# Tuning a minibinder against a bacterial exopolyphosphatase

Target, bacterial exopolyphosphatase: MSEEKRRLVTRADFDGVVCGALFNELDMIGDIVFAEPSDMQQGRFPVSDKDISANLPYVEGIHLCFDHHISEMERVGEKDNLIIDANAPSATRVIYSHFGGKESFPITFNRRL

Starting binder: MSPEEYLRRLARAFRRRYGYEGLSEEEMVRRLRRGIRIYLEAIERGLNDEEGLERGLREALRR

Nothing was measured in a laboratory; all structures and effects on binding were computed.

## Trial 1: R37K

The binder's R37, on helix 2, lay against target N110 and hydrogen-bonded to the backbone of N110 and R111. The call for R37K was that predicted binding stayed flat, so the starting design remained the running best. The lysine still bonded to target N110 and also touched L113, suggesting that arginine's bond to R111 was dispensable.

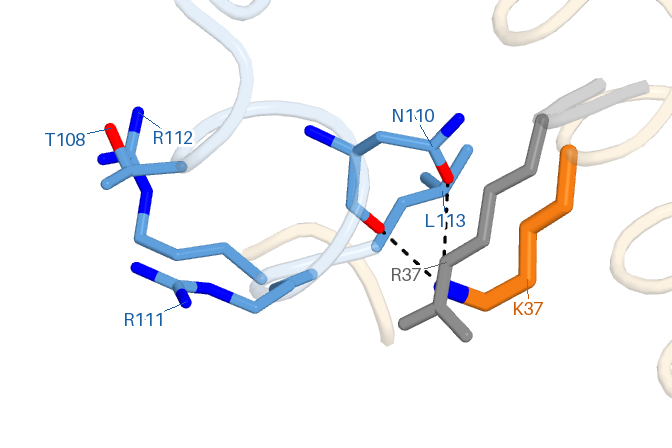
R37K, with the old side chain in gray, the new one in orange, and target residues including N110, R111 and L113 in blue. Dashes in these pictures mark polar contacts in a single prediction; the description keeps to bonds found in a majority of the models.

## Trial 2: P3S and Y6F

On binder helix 1, P3 touched target L113, while Y6 rested against target G20, A21, N24 and I32 and hydrogen-bonded to the backbone of V17, G20 and A21. Together, P3S and Y6F improved predicted affinity and were carried forward.

S3 only grazed target N24, whereas F6 kept the ring's packing and added target I29. This largely nonpolar patch may suit a ring with no hydroxyl to bury, but neither swap was tested alone.

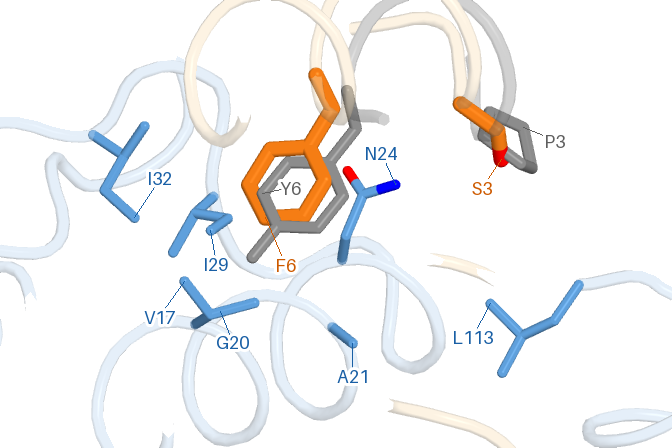
Y6F and P3S with target V17, G20, A21, N24, I29, I32 and L113.

## Trial 3: G35D

G35, on binder helix 2, made only glancing contact with target F14. Modelled engagement of the target waned with G35D, and the swap was dropped. The aspartate pressed against target F14, where its carboxylate probably lost water without finding a polar partner.

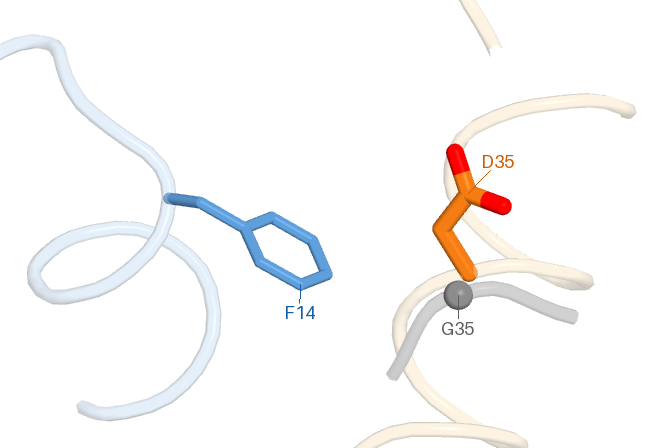
G35D beside target F14.

## Trial 4: R33I

The binder's R33, on helix 2, leaned on target L113. For R33I, the prediction was flat binding, and the running best stood. Isoleucine touched the same leucine, so this contact seemed to need a stretch of hydrocarbon more than a charge.

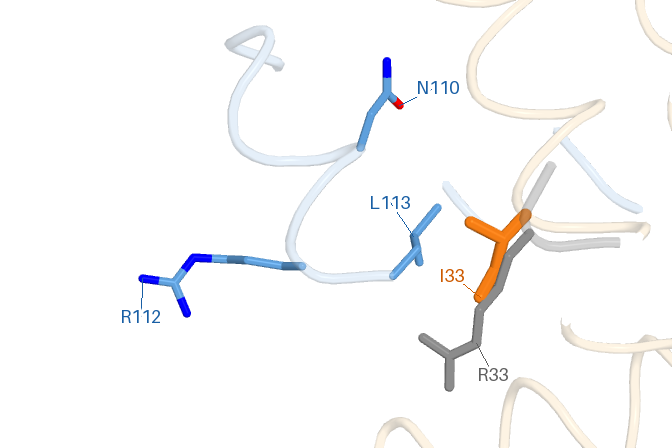
R33I with target N110, R112 and L113.

## Trial 5: L40K

L40, on binder helix 2, sat among the target's hydrophobic V18, L22 and F109. L40K weakened computed affinity and was set aside.

The lysine formed a salt bridge with target E25, bonded to the backbone of P106 and touched I107, but it lost leucine's contacts. The new polar interactions apparently could not repay the cost of leaving the hydrophobic pocket.

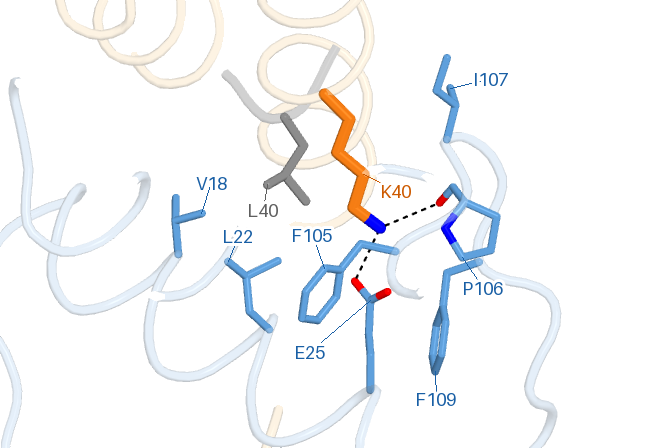
L40K with target V18, L22, E25, P106, I107 and F109.

## Trial 6: R37M and I43L

On helix 2 of the running best, R37 bonded to the backbone of target N110 and L113. I43 touched target T92, R93 and Y96, and its backbone bonded to R93. Predicted engagement persisted essentially unchanged with R37M and I43L, and neither was kept.

M37 lay against target N110 without the hydrogen bonds, and L43 retained the contacts with target R93 and Y96. Both swaps looked tolerable, although opposing effects could have cancelled.

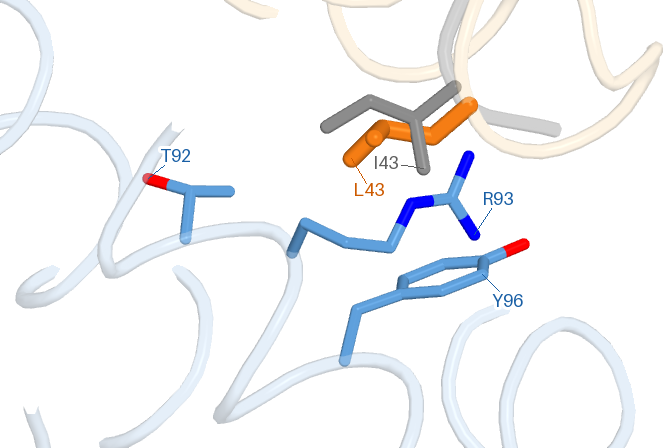
I43L with target T92, R93 and Y96.

## Trial 7: L40S and D49P

The binder's L40 contacted target V18, L22 and F109, while D49, on helix 3, touched target P89 and formed a salt bridge with R93. The call for L40S with D49P was that predicted binding went far down, and both were discarded.

S40 touched target N110 instead of the pocket, and P49 merely brushed target R93. Lost packing, the broken salt bridge and proline's constraint on the backbone could each have contributed.

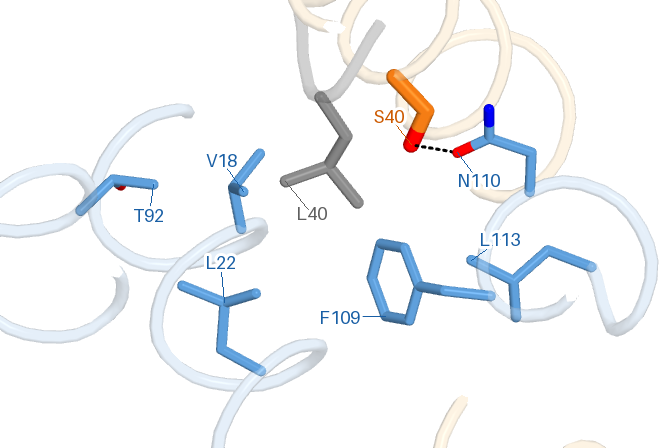
L40S with target V18, L22, F109 and N110.

## Trial 8: I36M

I36, on binder helix 2, nestled against target V17, V18, A21 and L113. I36M left expected affinity about where it was, so isoleucine stayed. Methionine kept target V18 and L113 and traded V17 and A21 for F14, plausibly an even exchange of hydrophobic surface.

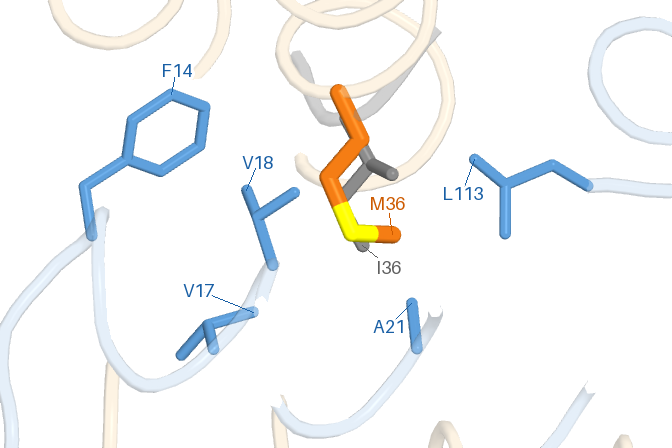
I36M with target F14, V17, V18, A21 and L113.

## Trial 9: E44Y

The binder's E44, on helix 2, touched target K102 and hydrogen-bonded to N110. Computed engagement intensified with E44Y, and this variant became the running best.

Y44 gave up the bond to target N110 but lay against K102, P106 and I107, with its backbone bonded to K102. An uncharged side chain probably suited this partly nonpolar stretch better than glutamate did.

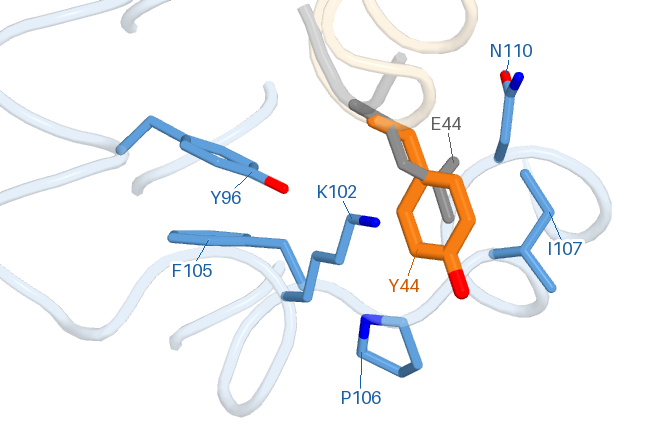
E44Y with target K102, P106, I107 and N110.

## Trial 10: L10A

L10, on binder helix 1, contacted target V17 and F34. For L10A, predicted binding was up, and the swap joined the running best.

Alanine kept only target V17. Elsewhere, the binder's M1 gained contacts with target I29 and I32 and bonded through its backbone to N24. The local contacts did not explain the gain, though a smaller side chain may have let helix 1 settle more comfortably.

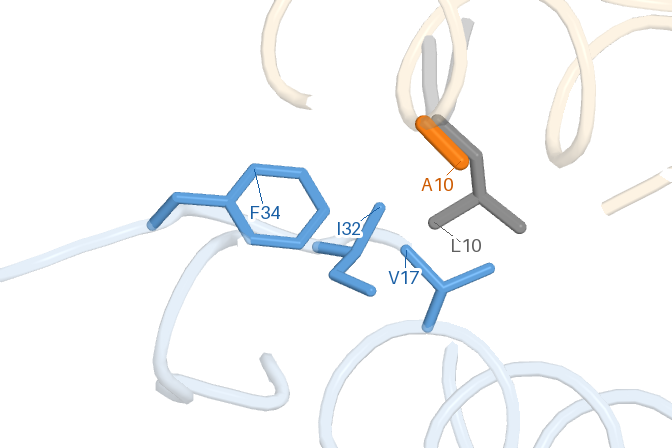
L10A with target V17, I32 and F34.

## Trial 11: Y44N

The binder's Y44 rested on target K102, P106 and I107. Y44N left modelled affinity much as it was, and tyrosine was retained.

Asparagine hydrogen-bonded to target Y96 and the backbone of F105. Since it did about as well without a ring, the earlier gain may have come from replacing glutamate with a neutral residue able to engage this region.

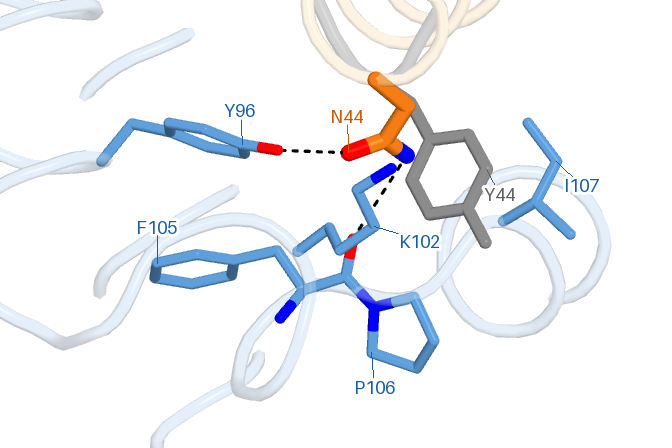
Y44N with target Y96, K102, F105, P106 and I107.

## Trial 12: R37L and L40S

On binder helix 2, R37 touched and hydrogen-bonded to target N110, and L40 met target V18 and F109. Engagement by the variant carrying R37L and L40S was predicted to wane, so the running best held.

L37 shifted to target T108, and S40 touched T108 and F109 but missed V18. L40S was the likelier culprit, given that position 37 had tolerated other swaps, but this trial did not separate them.

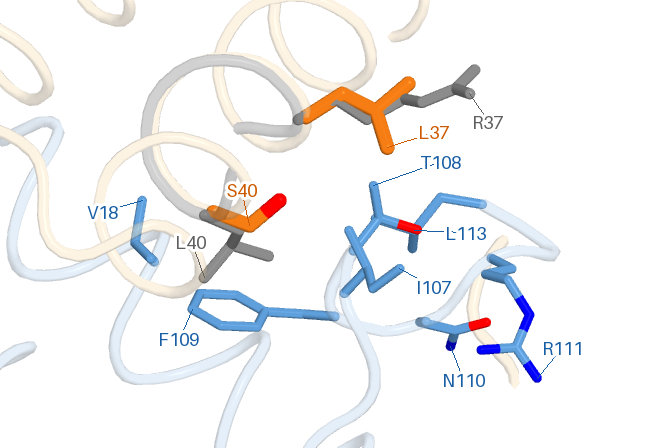
L40S and R37L with target V18, T108, F109 and N110.

## Trial 13: F14Y

The binder's F14, on helix 1, lay against D13 and the target's own F14. The call for F14Y was a steep fall in predicted binding, and the swap was rejected.

Tyrosine touched the same target residues, so its contacts did not account for the loss. One possibility was that the added hydroxyl had neither room nor a hydrogen-bonding partner.

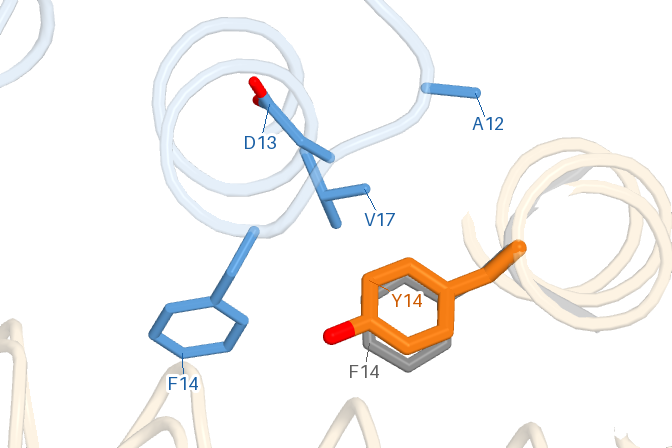
Binder swap F14Y with target A12, D13, F14 and V17.

## Trial 14: Y18R and G35I

Y18, on binder helix 1, touched target D13 and bonded to the backbone of target F14, a residue that the binder's G35 just skimmed. Y18R with G35I greatly weakened computed affinity, and neither was adopted.

R18 touched target A12 and bonded to its backbone, I35 pressed on target F14, and contacts shifted along helix 1. As with G35D, a side chain at position 35 may have crowded the target's ring, although Y18R could also have been responsible.

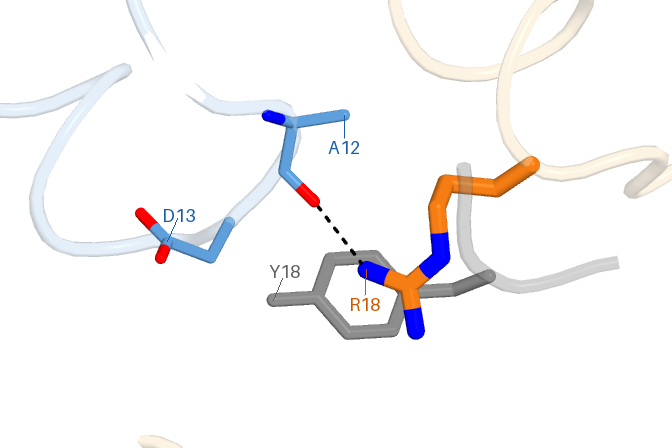
Y18R with target A12 and D13, the old binder superimposed on the new pose.

## Trial 15: S3L and Y39L

S3, on binder helix 1, grazed target N24 and R112. Y39, on helix 2, sat against target F14, V18 and T92 and hydrogen-bonded to S90. Modelled engagement waned with S3L and Y39L, leaving the running best in place.

L3 reached target L113, and L39 kept tyrosine's packing partners but lost the bond to target S90. That loss was a plausible cause, though Y39L was not tested alone.

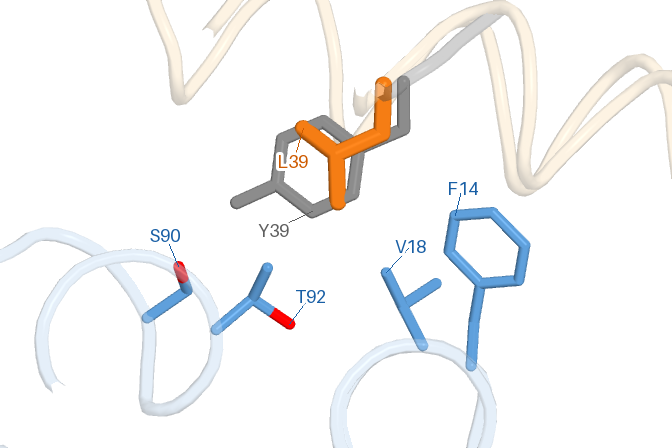
Y39L with target F14, V18, S90 and T92.

## Trial 16: R37Y

The binder's R37 lay along target N110 and hydrogen-bonded to it. For R37Y, predicted binding came out flat, and arginine stayed. Tyrosine rested against target N110 and R111 without those bonds, again suggesting that they contributed little.

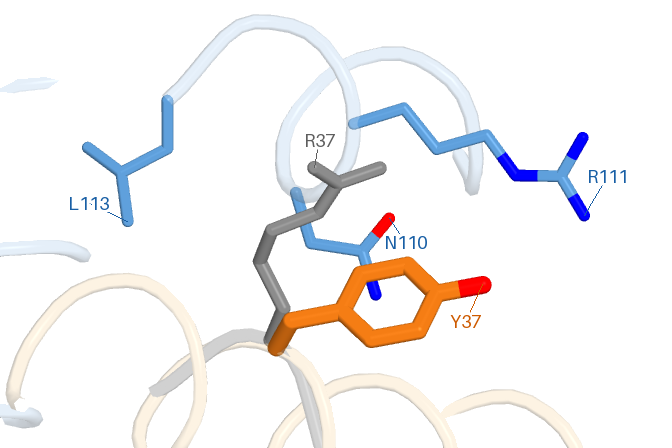
R37Y with target N110, R111 and L113.

## The overall best design

The best variant carried P3S, Y6F, L10A and E44Y. It was predicted to bind far better than the starting design, and its interface was modelled with confidence.

Final binder: MSSEEFLRRAARAFRRRYGYEGLSEEEMVRRLRRGIRIYLEAIYRGLNDEEGLERGLREALRR

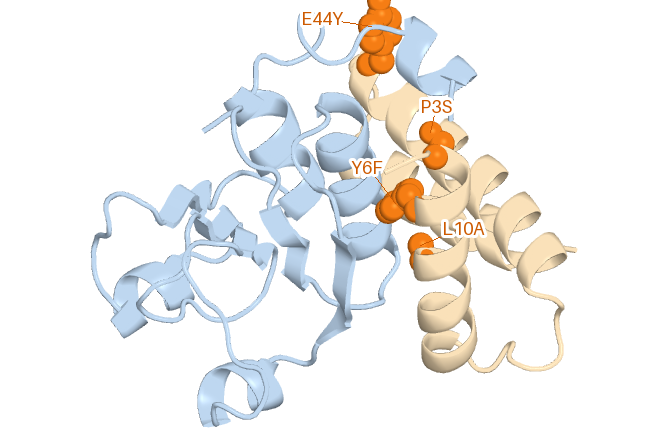
The whole final complex, with the target in pale blue, the binder in pale orange and the side chains that differ from the start as orange spheres.

## What this target wants from a binder

The predictions favored hydrophobic cover over target F14, V17, V18 and F109. On binder helix 2, that meant a nonpolar side chain such as leucine at 40, isoleucine or methionine at 36, and probably tyrosine at 39, which also reached target S90. Position 44 did better with neutral tyrosine or asparagine than with glutamate, while 33 and 37 accepted quite different side chains.

On binder helix 1, the favored pattern was a small alanine at 10, phenylalanine at 14, and phenylalanine at 6 paired with serine at 3. The best design also kept its Y18 and the salt bridges from R9 to target D31 and from D49 to target R93, though their separate contributions were not established.

The predictions argued against lysine at binder position 40, tyrosine at 14 and aspartate in place of G35. Less directly, paired swaps cautioned against serine at 40, isoleucine at 35, arginine at 18, leucine at 39 and proline at 49. Overall, matching a side chain's size and polarity to its site appeared to matter more than adding contacts.